Q: What is the target, and where is the site?

A: It is a HicB family antitoxin from a Herbaspirillum type II toxin-antitoxin system. The site spans several strands and neighboring loops and helices.

Q: The target sequence is: MELLLAIQKDENSVFGVTVPAIEGCFSWGDTLEEAVKNARDAIEMHLDATLEIGGEIGIANVELDEVKRNFENAHFVFIEIDDRKVDRSPERINISVPRFVLNKIDDYVETRHESRSGFLARAALRTISEESDIDNTTHAPA

The starting antibody Fv is: VH: EVQLQQSGADLVKPGASVKLSCTASGFTITSQFIHWVKQRPEQGLEWIGRIIPKTGSTKYDPKFQGKATITTDTSSNTAYLQLSSLTSEDTAVYYCASQGFESWERFDYWGQGTSVTVSS VL: DIQMTQSPASLSASVGETVTITCRASGNIFKTLAWYQQKQGKSPQLLVYSASKLADGVPSRFSGSGSGTQYSLKINSLQPEDFGSYYCQHQNFLSVTFGGGTKLEIK

Modelled complex:
Amino acid sequence: MELLLAIQKDENSVFGVTVPAIEGCFSWGDTLEEAVKNARDAIEMHLDATLEIGGEIGIANVELDEVKRNFENAHFVFIEIDDRKVDRSPERINISVPRFVLNKIDDYVETRHESRSGFLARAALRTISEESDIDNTTHAPA
Amino acid sequence: EVQLQQSGADLVKPGASVKLSCTASGFTITSQFIHWVKQRPEQGLEWIGRIIPKTGSTKYDPKFQGKATITTDTSSNTAYLQLSSLTSEDTAVYYCASQGFESWERFDYWGQGTSVTVSS
Amino acid sequence: DIQMTQSPASLSASVGETVTITCRASGNIFKTLAWYQQKQGKSPQLLVYSASKLADGVPSRFSGSGSGTQYSLKINSLQPEDFGSYYCQHQNFLSVTFGGGTKLEIK
């Protein structure tokens, strides 16, 4: 996907990068190249964190004219982000599941009008989110 | 515990200068943006400026250009605000605040404030 | 630069009431907005960031909303400890702007 960056430079040649389409997504760097690389990393971290909690990816439609009004003396650049990990397109896979587990899944989804694959995706995302919360509460930021 | 500890109250004469301090504990200031905010008695918050301690880079609100100078001493984990040519308009409480690199739209921690009184 | 207009400047309400404070930006700020509470004689404390996300430890009776140029802070079921001043804030890399503030007095 392509995302708009608003790049501002202070008097000491430090660059700040805002991603208007993604709430709270910012970066900075000592050079333009570093600042843009950090913006890419911040975007990917933001997407990863949102996916882990099972939330919707909030990418707003932004118009350049509106962004220009908010960001005085800014340079505007579009960058390409690899969005394959947030791609909602289904992929067919083959898996092996113990029969008794599969029977439990099928019994559950039958009463809820939910698909087997939909349940598995939802349950996997929930489990990943819960285990990440445990790790984050015991891990220093890095 | 994360804390920003500011210097004590100052009573100063018009025309003098004052240098306020803001010492961090529980984190290293080079991992943060450090901001200074002014609040006159019974008034709102005014942004003075900020420093990026890692690089020494500063940015000031135009109203405070020439009035305020923000510096740091990374070895003492301390940020400073110097105010020059003091007038009665500079009588206020001055806060320091820290902003993590991931906390771009908000200030995470605030110091307790330093009262500066400019008396004629 | 973006200017922030906060209203009302002062507000009186009874315990248990619901109050709303608004902040209007002079241009689209893309939900880059925080709300702070400042109790008398204390430093400001973060309530809301990214327009609608509650800071840790903030009671659920506080909520933020808005997009584009119009933003609101809502306090449901007002409590005695909620009196004080409230400020919105917007920033970009080069500037930080506070709203003018709202003094909330409890009757």

How should I read the positions and results?

A: Numbering is sequential along each chain. HC and LC mark the antibody's heavy and light chains; unprefixed residues are the target's. Each round modifies the incumbent, the best design so far. All structures and binding effects are computed and await experimental confirmation.

Q: Explain what HC F33D, HC T55Q, HC T58V and LC N92V do to binding.

A: They greatly impair predicted binding, leaving no reliable complex. HC F33 and HC T55 originally rest against W28, and LC N92 hydrogen-bonds to the N70 backbone. Putting charge beside tryptophan and removing that bond could both hurt.

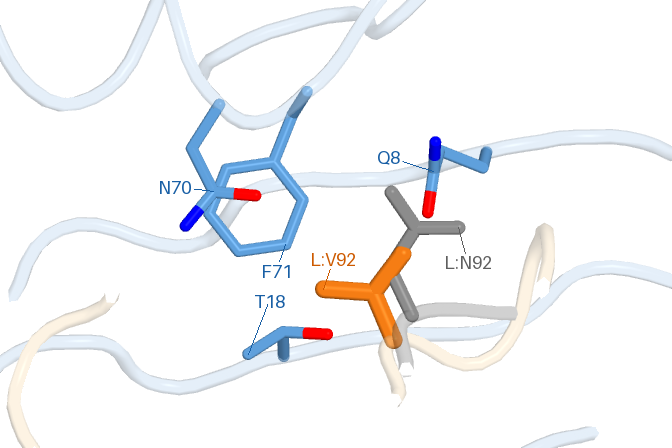
LC N92V overlaid near Q8, N70 and F71, with the old side chain gray, the new orange and target residues blue. Throughout, dashed lines are the polar contacts of just the one model drawn; the description keeps to bonds found in a majority of the models.

Q: Describe how the variant with LC I29Q, LC F30V, LC N92T and LC F93K binds compared with the incumbent.

A: It is predicted to bind far more weakly, with no dependable placement. LC F30 nestles among P20, V62, E66, V67 and F71, while LC F93 covers Q8, D10 and V14 through G16. Losing both rings plausibly strips away much hydrophobic contact.

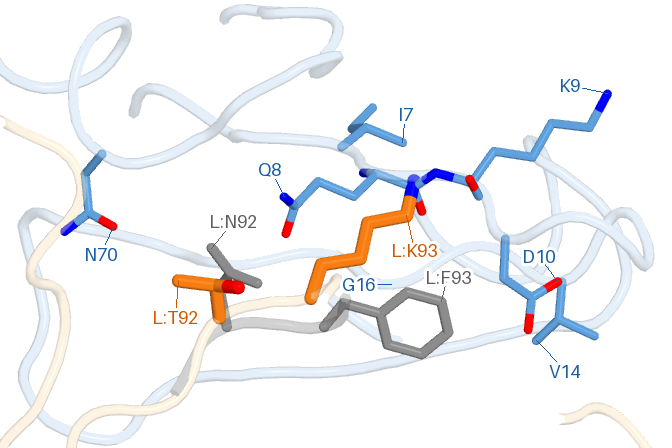
LC F93K and LC N92T overlaid near Q8, D10, V14 and N70.

Q: Is the variant with HC F33W, LC N92L, LC F93Y and LC L94M worth synthesizing for tighter binding?

A: No, predicted binding is far worse, and its position is uncertain. LC 92 through 94 all originally touch Q8, so reshaping them together may spoil a close fit.

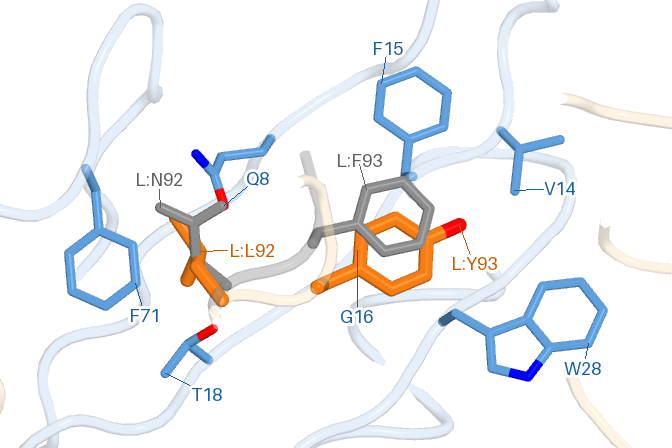
LC F93Y and LC N92L overlaid near Q8, V14 and F71.

Q: How do HC R50L and HC G56S look for binding?

A: Very poor; predicted binding collapses, without a credible complex. Leucine cannot reproduce HC R50's salt bridge to D10, a likely cause, though replacing HC G56 near N12 could also strain the loop.

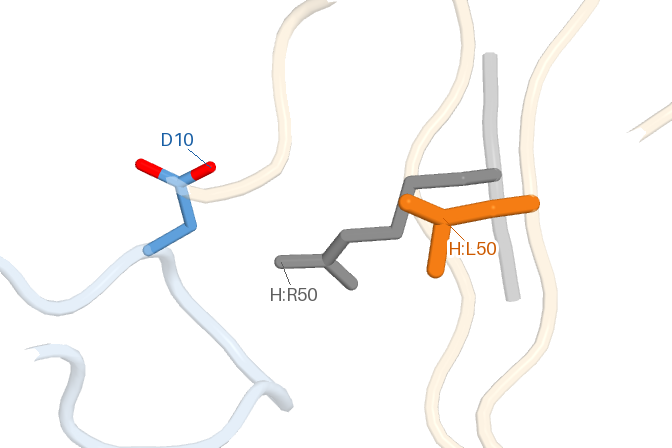
HC R50L beside D10.

Q: Explain the effect of HC F33M, HC F101V, LC F30Y and LC L94T.

A: They severely impair modelled binding, and no placement is trustworthy. Both HC substitutions remove rings from W28, while LC F30Y brings a hydroxyl to a largely nonpolar patch. Their separate costs are unknown.

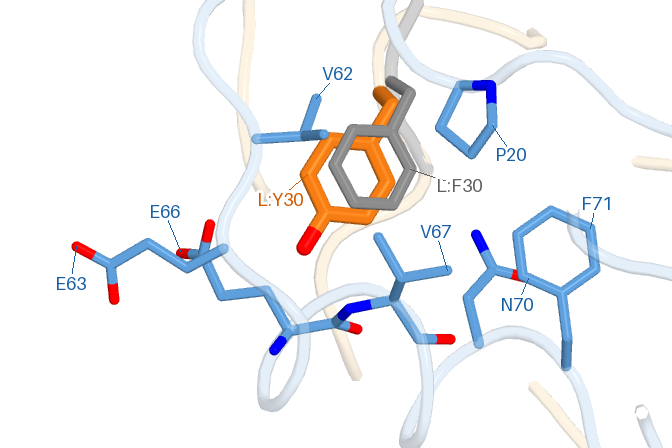
LC F30Y overlaid near P20, V62, V67 and F71.

Q: How does the variant with HC F33W and HC T55V compare with the incumbent?

A: It is predicted to bind more tightly and becomes the incumbent. Both positions still touch W28, whose ring may prefer a broader aromatic neighbor or valine's methyl to threonine's hydroxyl. Elsewhere, LC F93 gains K9 and LC N92 loses Q8.

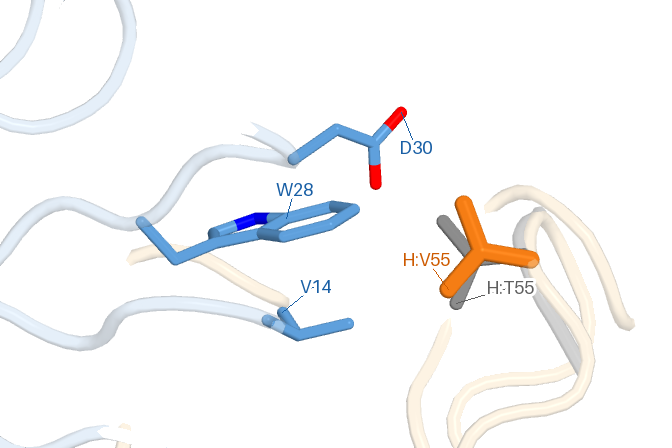
HC T55V near V14, W28 and D30.

Q: Is the variant with HC S57L and HC W104K worth making?

A: No, it probably binds far worse, with no convincing complex. Leucine forfeits HC S57's hydrogen bonds to D10 and N12. Lysine puts charge where HC W104 lies across G16, V17, F26 and S27.

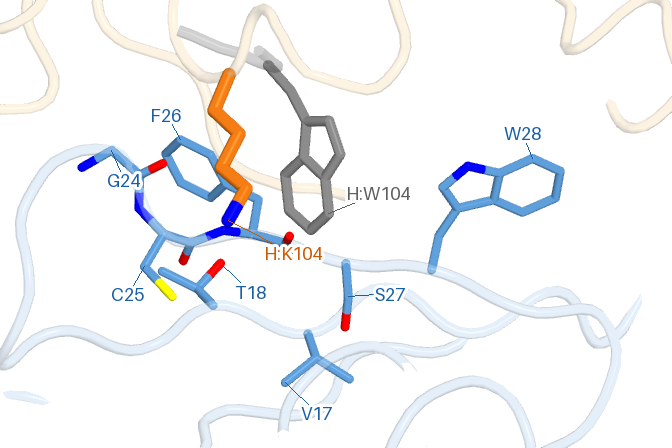
HC W104K overlaid near V17, F26 and S27.

Q: How do HC W33F and HC S103Y look?

A: Unremarkable, with predicted binding about unchanged, so the incumbent stays. The restored phenylalanine still meets W28. Serine at HC 103 only grazes F26, and tyrosine only grazes G24 and F26, apparently burying little more.

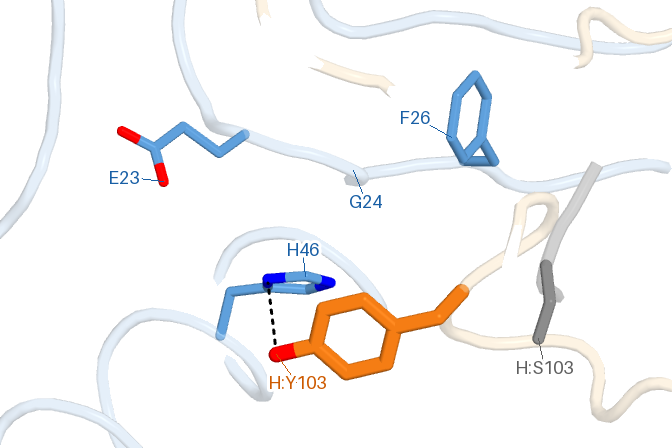
HC S103Y near G24, F26 and H46.

Q: Explain what HC E102I and HC W104S do.

A: They sharply impair predicted binding, leaving the placement unresolved. HC E102 is marginal to the interface, so the likelier loss is HC W104's broad contact around F26, which little serine cannot supply.

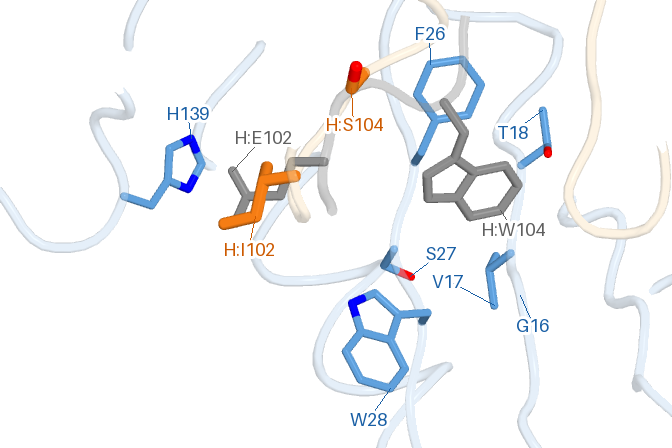
HC W104S and HC E102I overlaid near V17, F26 and S27.

Q: Describe how the variant with LC K31D and LC L94S compares.

A: It is expected to bind far more weakly, with no reliable arrangement. Aspartate would face a like charge where LC K31 forms a salt bridge with E23, and serine offers less surface than LC L94 against Q8 and D10.

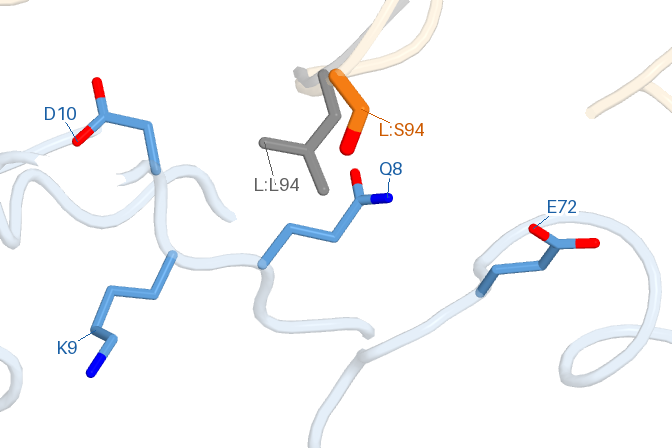
LC L94S overlaid near Q8, K9 and D10.

Q: Is the variant with HC W33F, HC F101N, HC E105L and LC T32V worth synthesizing?

A: Yes, likely; predicted binding improves, and it becomes the incumbent. HC L105 keeps glutamate's contact with F26 without the charge, which may suit that ring. HC F33 now touches both F26 and W28, while HC N101 loosens from W28 and LC V32 leaves F26. Elsewhere, LC F93 reaches F26, LC K53 forms a salt bridge with E23, and HC W104 leaves G16 and V17. No single substitution can take the credit.

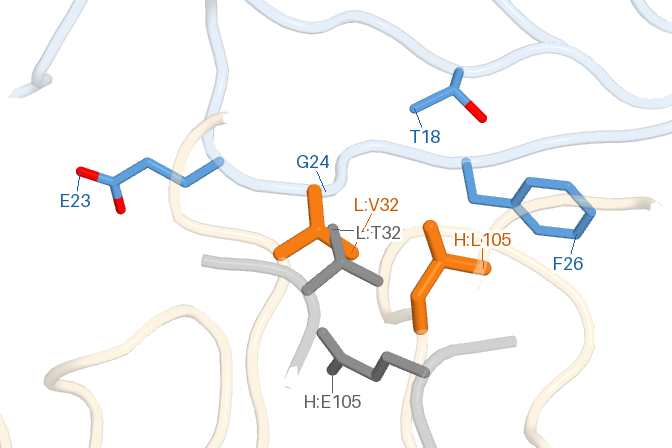
HC E105L and LC T32V near E23, G24 and F26.

Q: How do HC I52V, HC V55W, HC S57N and LC N28S look?

A: Very poor; predicted binding deteriorates, and no credible complex emerges. Resizing HC I52 and HC V55 may upset the fit at W28. Hydrogen bonds are also at risk, from HC S57 to D10 and N12 and from LC N28 to E66.

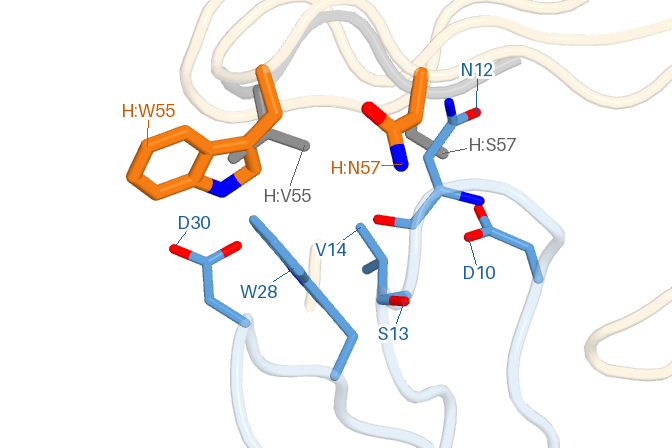
HC S57N and HC V55W overlaid near D10, N12 and W28.

Q: Explain what HC S103Y and HC W104F do.

A: They enhance predicted binding, giving a new incumbent. HC 103 keeps its backbone hydrogen bond with F26, and its new ring reaches C25 and the helix residues A42 and M45. HC F104 retains tryptophan's contact with H46 and adds E23 and C25. The same tyrosine makes little contact in the earlier round, so its value probably depends on the surrounding loop.

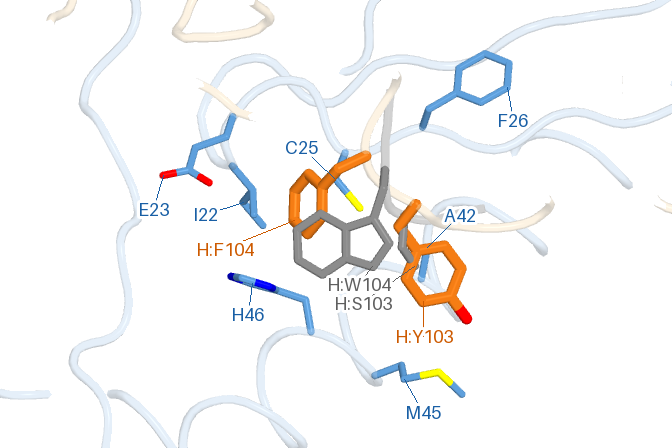
HC S103Y and HC W104F near C25, F26, A42, M45 and H46.

Q: How does the variant with HC Y103D and LC N92F compare?

A: It is predicted to bind far more weakly. Aspartate, a poor match for nonpolar C25, A42 and M45, loses those contacts and the F26 backbone bond. LC F92 keeps F71 but loses Q8 and the bond to N70. The LC H90 bond to N70 and the LC K53 salt bridge also disappear.

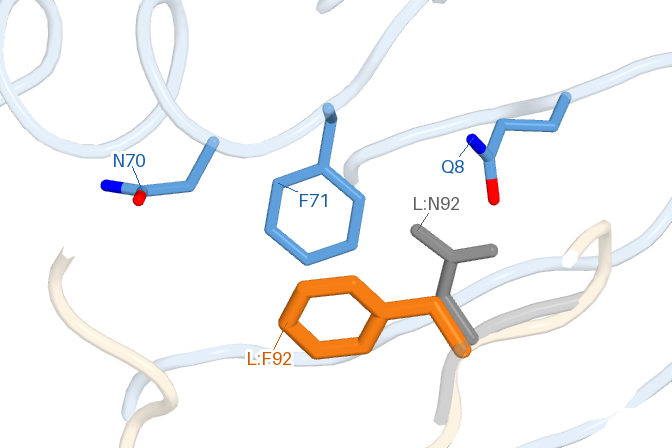
LC N92F near Q8, N70 and F71.

Q: Is the variant with LC F30V and LC L94G worth making?

A: No, it probably binds far worse, and cannot be placed reliably. Valine is likely too short to span the patch from P20 to F71, and glycine has no side chain to cover Q8 and D10.

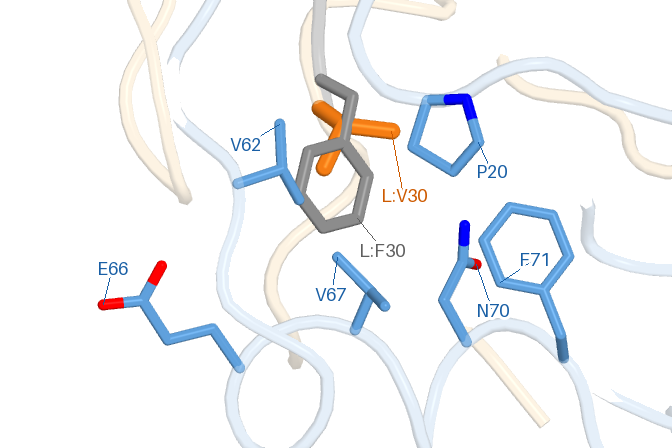
LC F30V near P20, V62, V67 and F71.

Q: How do HC Q99M and LC S50N look?

A: Poor; predicted binding declines, so the incumbent stays. HC 99 only brushes F26 either way. LC N50 turns slight contact with E23 into packing and a hydrogen bond to its backbone, and HC Y103 gains a bond to H46. These contacts do not explain the decline.

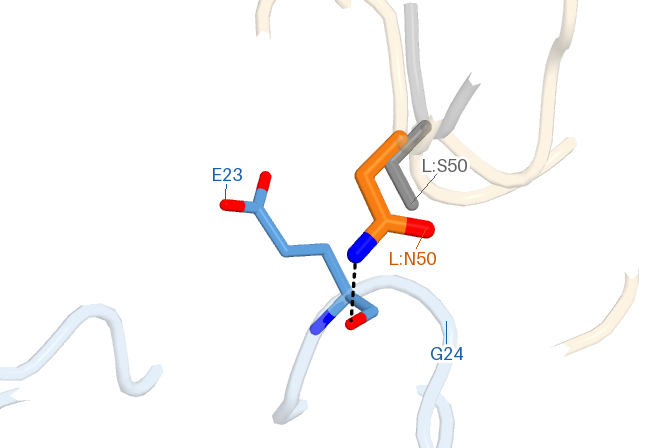
LC S50N beside E23 and G24.

Q: Which design is best overall?

A: The round 13 incumbent, predicted to bind far better than the start. It carries HC T55V, HC F101N, HC S103Y, HC W104F, HC E105L and LC T32V, with HC 33 back to phenylalanine.

Its sequence is: VH: EVQLQQSGADLVKPGASVKLSCTASGFTITSQFIHWVKQRPEQGLEWIGRIIPKVGSTKYDPKFQGKATITTDTSSNTAYLQLSSLTSEDTAVYYCASQGNEYFLRFDYWGQGTSVTVSS VL: DIQMTQSPASLSASVGETVTITCRASGNIFKVLAWYQQKQGKSPQLLVYSASKLADGVPSRFSGSGSGTQYSLKINSLQPEDFGSYYCQHQNFLSVTFGGGTKLEIK

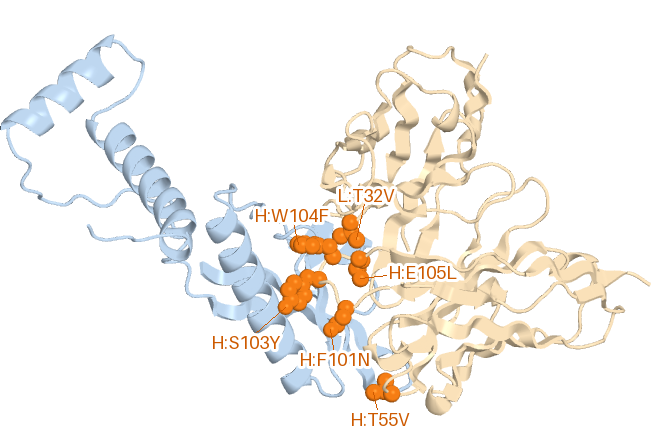
The final complex, target pale blue and binder pale orange, with side chains differing from the start as orange spheres.

Q: What does this target want from a binder?

A: The predictions favor nonpolar cover for F26 and W28 from HC F33, HC I52 and HC L105, plus aromatics at HC 103 and 104 reaching C25 and the helix around M45. They favor keeping LC F30 against V67 and F71, and LC F93 and LC L94 along the Q8 strand.

The favored polar partners are HC R50 for D10, HC S57 for D10 and N12, LC N28 for E66, LC H90 and LC N92 for N70, and light-chain lysines near E23.

Since every round combines substitutions, individual roles remain inferences. Still, the predictions argue against swapping the rings at LC 30, LC 93, HC 103 or HC 104 for small or charged residues, removing those polar partners, or placing an acid beside E23.